Designing an antibody Fv against an Arabidopsis NYN domain-containing protein

A methionine projects from a helix at this site on an Arabidopsis NYN domain-containing protein, with a histidine one turn to one side and a glutamate one turn to the other. The structures and binding outcomes described here are all computed predictions, not measurements.

Target sequence: MGEAITALLWDLEDFPIPNGRCLCSFVENIKSALRDAGYLSDSVTIYVYSDTKNESPPAFWHEFIHAGILVRHVGDNHSRVMSMIEDIVLFGRVNRDDYGSGTGTPKHLIVVSKSIPEDPLLVRALEAMKGKGYNILLAQHDEHDDYDVALAIASDVWVWETLFDGGEPLGPYVTDTDSEE

Starting Fv: VH: QVQLVQSGAEVKKPGASVKVSCKASGYDFTSAYIHWVRQAPGQGLEWMGTILNEYGLTNYAQKFQGRVSMTRDTSTSTVYMELSSLRYEDTAVYYCARRKLRSSDDSSSSSRVYLDYWGQGTLVTVSS VL: QSVLTQPASVSGSPGQSITISCTGTSSDVGRIDYVSWYQQHPGKAPKLMIYEVSKRPSGVSSRFSGSKSGNTASLTISGLQAEDEADYYCFSPSKYNNYVFGGGTKLTVL

The two are predicted to dock like this:
Amino acid sequence: MGEAITALLWDLEDFPIPNGRCLCSFVENIKSALRDAGYLSDSVTIYVYSDTKNESPPAFWHEFIHAGILVRHVGDNHSRVMSMIEDIVLFGRVNRDDYGSGTGTPKHLIVVSKSIPEDPLLVRALEAMKGKGYNILLAQHDEHDDYDVALAIASDVWVWETLFDGGEPLGPYVTDTDSEE
Amino acid sequence: QVQLVQSGAEVKKPGASVKVSCKASGYDFTSAYIHWVRQAPGQGLEWMGTILNEYGLTNYAQKFQGRVSMTRDTSTSTVYMELSSLRYEDTAVYYCARRKLRSSDDSSSSSRVYLDYWGQGTLVTVSS
Amino acid sequence: QSVLTQPASVSGSPGQSITISCTGTSSDVGRIDYVSWYQQHPGKAPKLMIYEVSKRPSGVSSRFSGSKSGNTASLTISGLQAEDEADYYCFSPSKYNNYVFGGGTKLTVL
Repeated sequence: MGEAITALLWDLEDFPIPNGRCLCSFVENIKSALRDAGYLSDSVTIYVYSDTKNESPPAFWHEFIHAGILVRHVGDNHSRVMSMIEDIVLFGRVNRDDYGSGTGTPKHLIVVSKSIPEDPLLVRALEAMKGKGYNILLAQHDEHDDYDVALAIASDVWVWETLFDGGEPLGPYVTDTDSEE
Repeated sequence: QVQLVQSGAEVKKPGASVKVSCKASGYDFTSAYIHWVRQAPGQGLEWMGTILNEYGLTNYAQKFQGRVSMTRDTSTSTVYMELSSLRYEDTAVYYCARRKLRSSDDSSSSSRVYLDYWGQGTLVTVSS
Repeated sequence: QSVLTQPASVSGSPGQSITISCTGTSSDVGRIDYVSWYQQHPGKAPKLMIYEVSKRPSGVSSRFSGSKSGNTASLTISGLQAEDEADYYCFSPSKYNNYVFGGGTKLTVL
């Protein structure tokens, strides 16, 4: 019996809530974005990483709690990335197919972080999860951003505001071998 | 009770390889990293690298890139460190040490970046 | 090369308090907020004494305390005893999930 599952790992310091939005429909928007892109998921577990010195008011954090979102308040960028790697590993351990079902239930990781091109251990953790059958899904700030690592790892990439709103990923990843025109 | 037991002392010639084992017991082997730290005679502690045993993810100090390999066998709860192309300056005591992952119910914002349990050490002597 | 600087040696008499410093060279390396301290007696494996700057593991005497100020962490041993004579190392994460030890401090009692 397999359940299609997703973890969304969100570096809040690098990717704030888009201007004028709230978390009220966020989980449903993520599910809609996944479904419309062909990634079925029965559940989405969301991890948020923020600096301990983030001075947002308590009401801001209560939105996350109300949405059922785990917020990790950590010391700096290094701590946010380390916590993210550990949550990926823990998510994989809790959800592994230990009993040899062999069904390969759909599993997705959405990673919202600027650290992917710069942190080799995070990249290797995502590659390992991809080797375990996870679809790696990424977000970036702008449709003109260029993530070489994203092209090598990801099944799909969104502009963050579009993903937040439940919209479509950036165009398909195709090889340029079709340049014979 | 958490315990890390390492393999016995070794004597090697320059250019050879050595493989040191570290057998873990008393905890869930998949819930931790194992770090390798060495100490040359009369010298301080030197970090060599780490392995996260769940997926065998490794990260090595730049100094050892290309010479060190860390692996694990989950069925025996054992981590291995192999150092190749040995030189006289590789003579040292080699320690394995555990860095525990956060527990699944830990709401703490702090990462665990400390080495709470250590193996007894393995002396590797490189001589001709 | 080490980016955590410790004094090579410190000394004190029984009953005194002594402090061992550990200074990082940049905020990206030697992250003082995550420093841990290890005691090593001759011929023995290191033992964790302090983690996350100031926390003591179970079984470590309250005579050992840790603090930080700016880019320097400190290990303080109060009520110095003969068995405290050992080498002491600070340890911290650095960039790209690497780690670094300080150079070590030899504590001599009396």

Numbering is sequential along each chain. Binder residues are marked VH or VL, and unmarked residues, such as that methionine, M82, belong to the target. Each variant is built on the best design so far and compared with it. Changes carry forward only where stated.

Variant 1. VH R102→D + VL N97→I is expected to reduce affinity sharply. In CDR-H3, VH R102 forms salt bridges with E86 and D87, while VL N97 in CDR-L3 rests against L121. The variant has no reliable binding pose. An aspartate facing acidic residues is a likely cause, though the isoleucine may contribute.

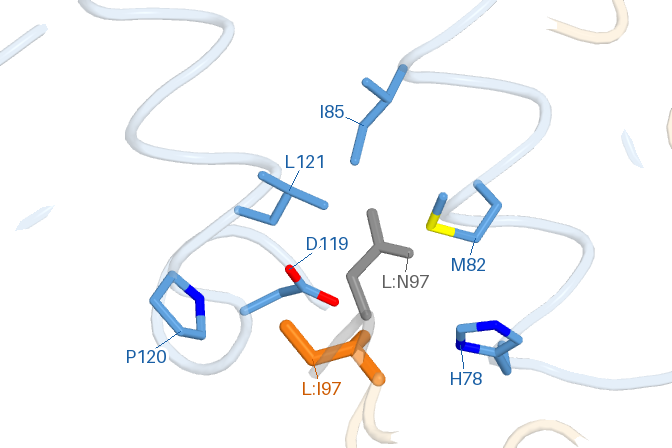
VL N97→I near M82, D119 and L121, with the old side chain in gray, the new one in orange and target residues in blue. Only one of the repeated predictions is pictured each time, with dashes for its possible hydrogen bonds; the description keeps to bonds found in a majority of the models.

Variant 2. VH S31→K + VH L52→I also brings a large expected reduction in affinity. VH S31 in CDR-H1 grazes R93, and VH L52 in CDR-H2 packs against V89. No dependable complex emerges afterward. Lysine could repel R93, and isoleucine, which branches nearer the backbone, could fit V89 poorly.

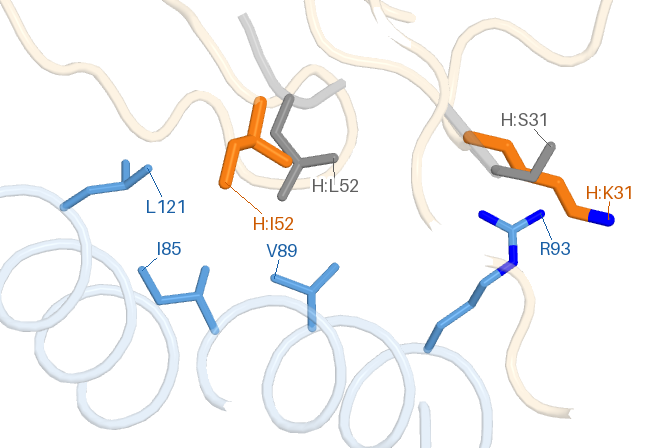
VH S31→K + VH L52→I near V89 and R93.

Variant 3. With VH Y55→R + VH R102→L, affinity is expected to fall steeply. The CDR-H2 tyrosine lies against V89 and K132, where arginine would meet a like charge, and leucine cannot keep the salt bridges of VH R102. Either could explain why the placement of the Fv becomes uncertain.

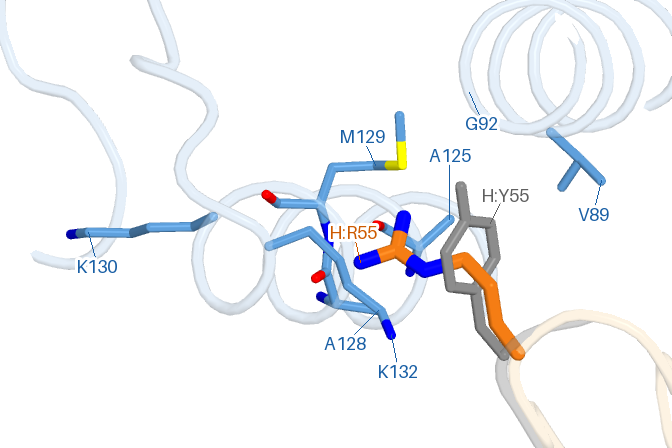
VH Y55→R near V89 and K132, overlaid on the earlier design's pose.

Variant 4. VH R99→Y + VH S111→T + VL Y34→L is expected to reduce affinity greatly. In CDR-H3, VH R99 pairs with E86 and VH S111 contacts M82 and S83. In CDR-L1, VL Y34 hydrogen-bonds to S79 and the G75 backbone. Losing the charge and the tyrosine hydroxyl plausibly hurts, but no trustworthy pose remains to inspect.

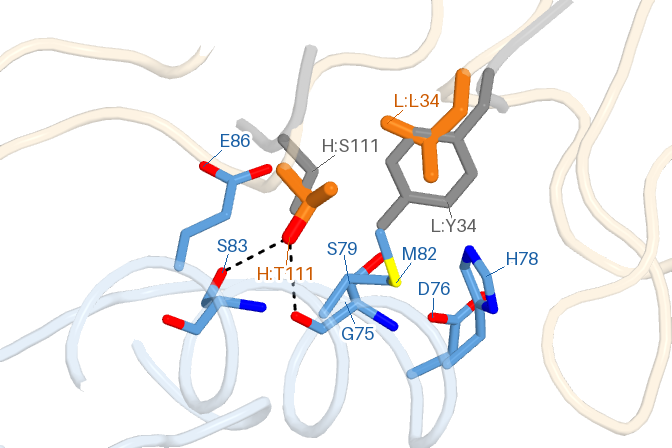
VH S111→T + VL Y34→L near G75, S79, M82 and S83.

Variant 5. VL Y99→F is expected to enhance affinity greatly. This CDR-L3 tyrosine only brushes M82, whereas phenylalanine packs against it. Removing the hydroxyl probably lets the ring settle beside the nonpolar methionine without burying a polar group. Elsewhere, VH R102 gains a hydrogen bond to S83 and VH S109 packs against R72. This becomes the best design so far.

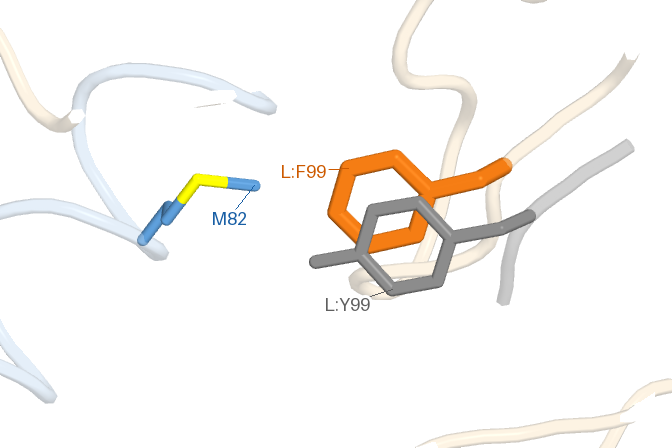
VL Y99→F beside M82.

Variant 6. For VL P93→K + VL S94→G, the expectation is a large reduction in affinity. These CDR-L3 residues lightly touch M82 and H78, respectively, and the variant has no convincing pose. Those faint contacts explain little. Lysine may be unwelcome beside M82, or glycine may loosen the loop.

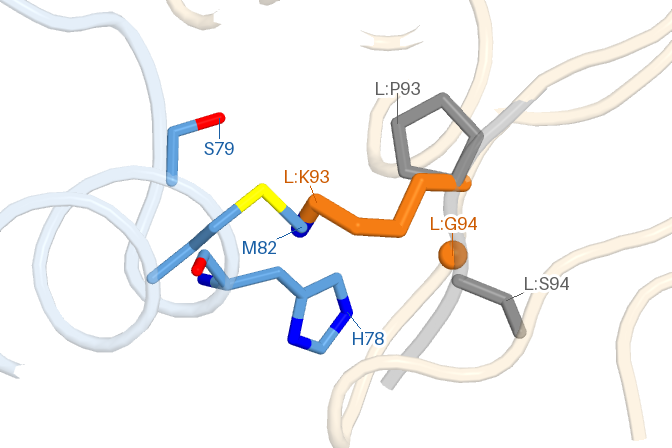
VL P93→K + VL S94→G near H78 and M82, overlaid on the earlier design's pose.

Variant 7. VH S109→Y + VL P93→L is expected to leave affinity about the same. The CDR-H3 serine lies against R72 and hydrogen-bonds to the H73 backbone, while tyrosine finds no lasting contact. Leucine reaches H78, S79 and M82, more than proline does. The effects may cancel, or both may be small.

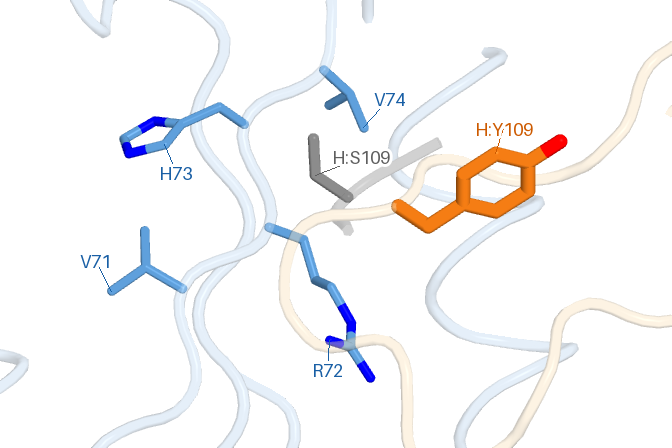
VH S109→Y near R72 and H73.

Variant 8. VH Y33→L + VH S108→D + VH V113→D is expected to reduce affinity. In CDR-H1, leucine loses the tyrosine's hydrogen bond and packing with E86. In CDR-H3, VH D108 turns a backbone hydrogen bond with R72 into a salt bridge, and VH D113 gives up packing on M82 to bond with H78. The salt bridges from VH R99 to E86 and VH E54 to R96 also disappear. The new polar contacts apparently cannot cover these losses.

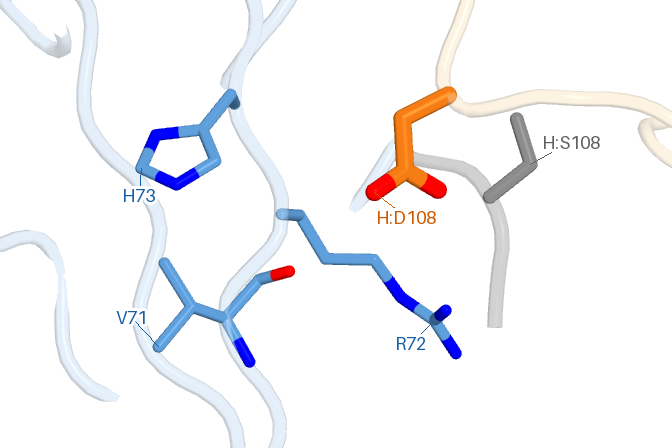
VH S108→D near R72.

Variant 9. VL S27→N makes little difference to expected affinity. The CDR-L1 serine just grazes H78, and asparagine has no steady partner, so little seems to depend on this side chain.

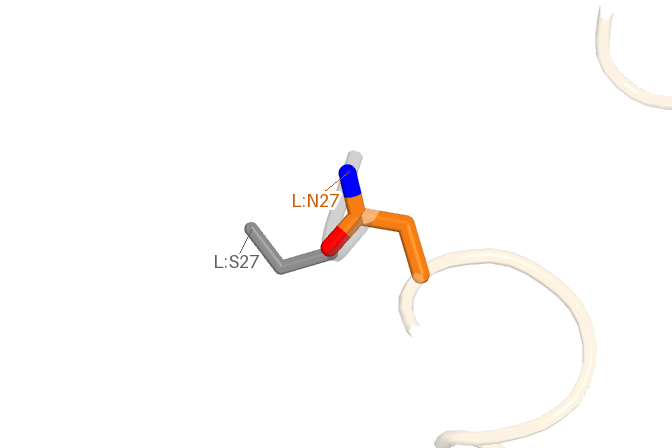
VL S27→N, with no target residue close enough to draw.

Variant 10. VH K100→G is expected to reduce affinity. Neither residue contacts the target consistently, yet VH R102 loses its hydrogen bond to S83, VH S109 its packing on R72, and VL Y96 its packing on E118. Glycine may make the long CDR-H3 too flexible to hold its shape, an indirect effect on the interface.

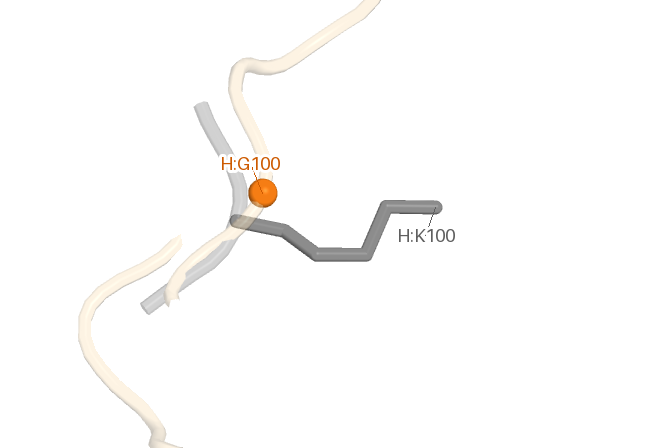
VH K100→G, with no target residue close enough to draw.

Variant 11. A large reduction in affinity is expected from VH E54→K + VH R99→D + VL K95→R. The VH changes reverse the charges that pair with R96 and E86, while the CDR-L3 change keeps a positive charge beside H78. No credible pose results. Repulsion at the former salt bridges is the simplest reading, although no change is tested alone.

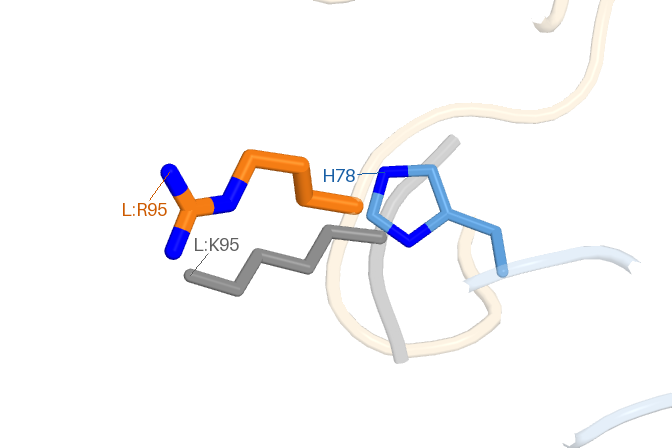
VL K95→R beside H78, overlaid on the earlier design's pose.

Variant 12. VH S31→N + VH V113→F + VL S94→A is expected to enhance affinity. Asparagine hydrogen-bonds to R93, which serine only skims. Phenylalanine extends the valine's packing from M82 to S79, and alanine stays in light contact with H78 while also brushing M82. VH R102 now packs against L90, though VH D28 loses a salt bridge with R93. Better coverage of the helix may explain the gain, but no single change can be credited. All three carry forward.

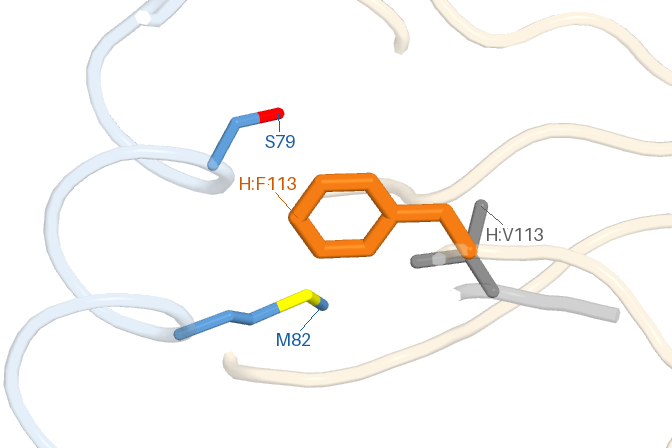
VH V113→F near S79 and M82.

Variant 13. With VH T30→Q + VL D28→S + VL Y34→I, expected affinity is reduced. The CDR-H1 glutamine keeps the threonine's backbone hydrogen bond to R93, and the CDR-L1 serine loses only a faint touch on H78. Isoleucine hardly reaches S79, whereas the tyrosine packs against both V74 and S79. That lost ring is the likeliest cause.

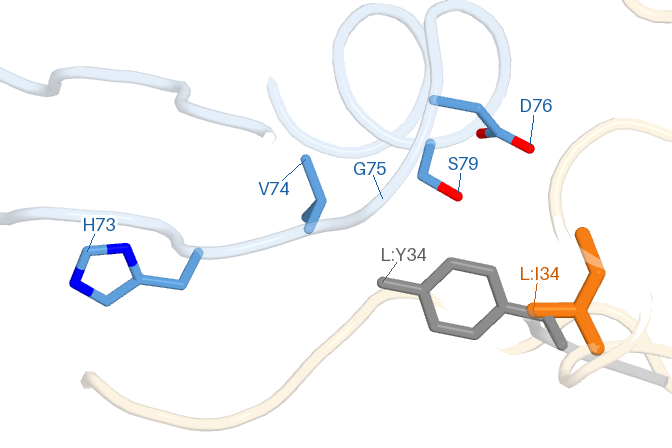
VL Y34→I near V74 and S79.

Variant 14. VL P93→L + VL N97→S is expected to enhance affinity. Leucine loses the proline's backbone hydrogen bond to H78 but packs across H78, S79 and M82. Serine gives up the asparagine's contact with M82, keeps L121, and bonds to D119 through its backbone as well as its side chain. The smaller residue may let CDR-L3 sit closer to that target loop. Both changes join the best design so far.

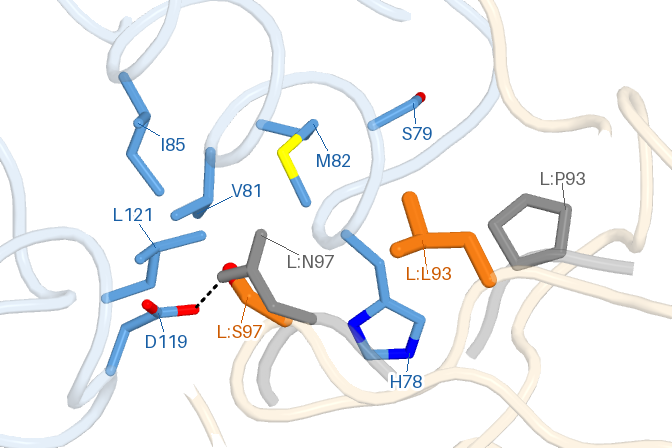
VL P93→L + VL N97→S near H78, M82, D119 and L121.

Variant 15. VH Y55→T + VL S97→N is expected to reduce affinity sharply. The tyrosine packs against V89 and K132 and hydrogen-bonds to the V89 backbone, while the short threonine scarcely reaches either. The restored asparagine regains M82 but loses the backbone bond to D119. The drop exceeds the gain in variant 14, suggesting that the missing tyrosine matters too.

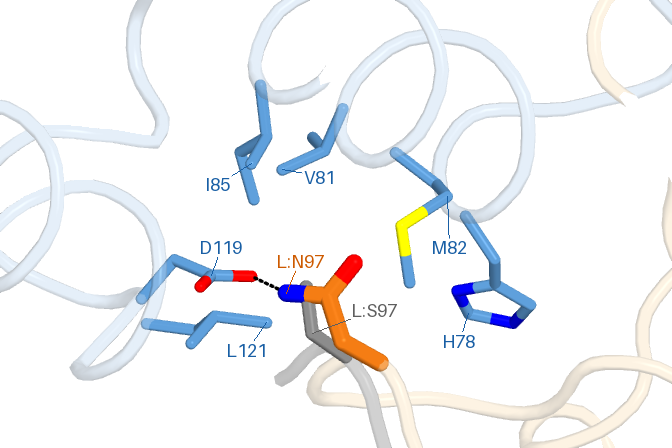
VL S97→N near M82, D119 and L121.

Variant 16. VL L93→P leaves expected affinity essentially unchanged. Proline keeps M82 but loses the leucine's packing on H78 and S79, and VL S97 now touches M82. Since undoing the leucine makes so little difference, the serine probably accounts for the gain in variant 14. Leucine stays.

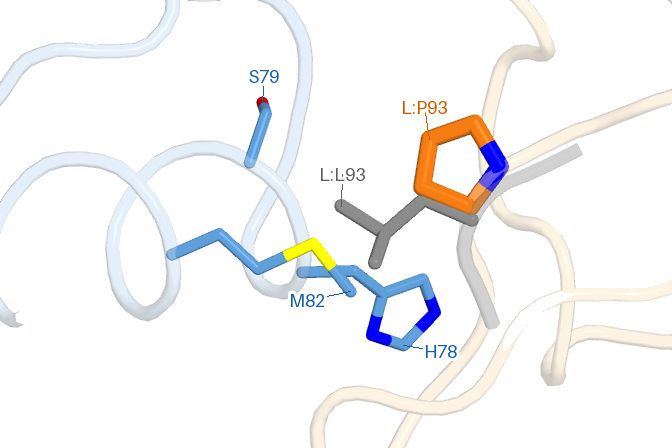
VL L93→P near H78, S79 and M82.

Variant 17. VL Y96→R is expected neither to enhance nor to reduce affinity appreciably. The CDR-L3 tyrosine packs against E118, while arginine hydrogen-bonds to the E118 backbone and rests on P120, without forming a salt bridge. The trade appears even, and tyrosine is retained.

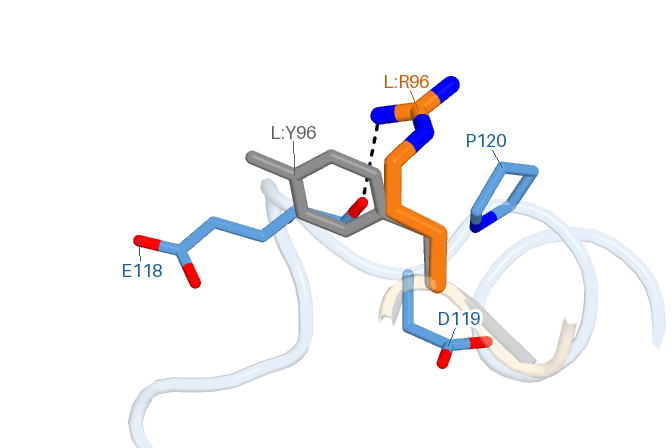
VL Y96→R near E118 and P120.

The best design overall is variant 14, expected to bind far more strongly than the start. It carries VH S31→N + VH V113→F + VL P93→L + VL S94→A + VL N97→S + VL Y99→F.

Final Fv: VH: QVQLVQSGAEVKKPGASVKVSCKASGYDFTNAYIHWVRQAPGQGLEWMGTILNEYGLTNYAQKFQGRVSMTRDTSTSTVYMELSSLRYEDTAVYYCARRKLRSSDDSSSSSRFYLDYWGQGTLVTVSS VL: QSVLTQPASVSGSPGQSITISCTGTSSDVGRIDYVSWYQQHPGKAPKLMIYEVSKRPSGVSSRFSGSKSGNTASLTISGLQAEDEADYYCFSLAKYSNFVFGGGTKLTVL

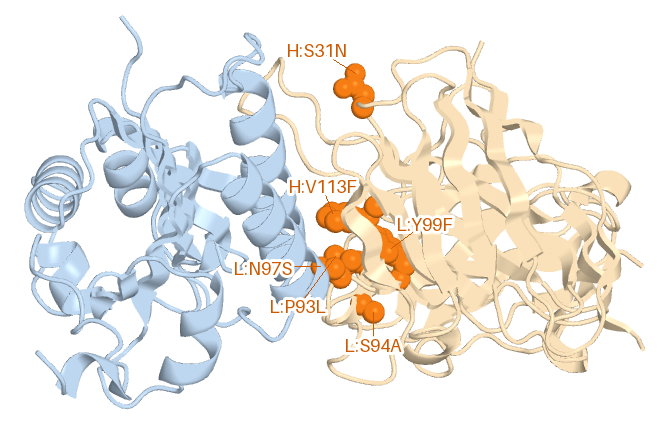
The final complex, with the target in pale blue, the binder in pale orange and the side chains that differ from the start as orange spheres.

The predictions favor nonpolar packing around M82, most clearly from phenylalanine at VL 99. Phenylalanine at VH 113 also fits there, and VL 93 accepts leucine or proline. A small polar serine at VL 97 suits D119 and L121.

Around that center, they favor complementary charges: arginines at VH 99 and VH 102 for E86 and D87, and glutamate at VH 54 for R93 and R96, with a neutral asparagine at VH 31 also bonding to R93. Tyrosines at VH 33, VH 55 and VL 34 supply both packing and hydrogen bonds, and VH L52 covers V89. Most of these preferences rest on contacts and combined changes, so they are less certain. VL 27 and VL 96 tolerate the substitutions tried.

The predictions argue against reversing the paired charges, shrinking those tyrosines, crowding M82 with polar or charged groups, and placing glycine at VH 100, a position that appears to support the interface without touching the target.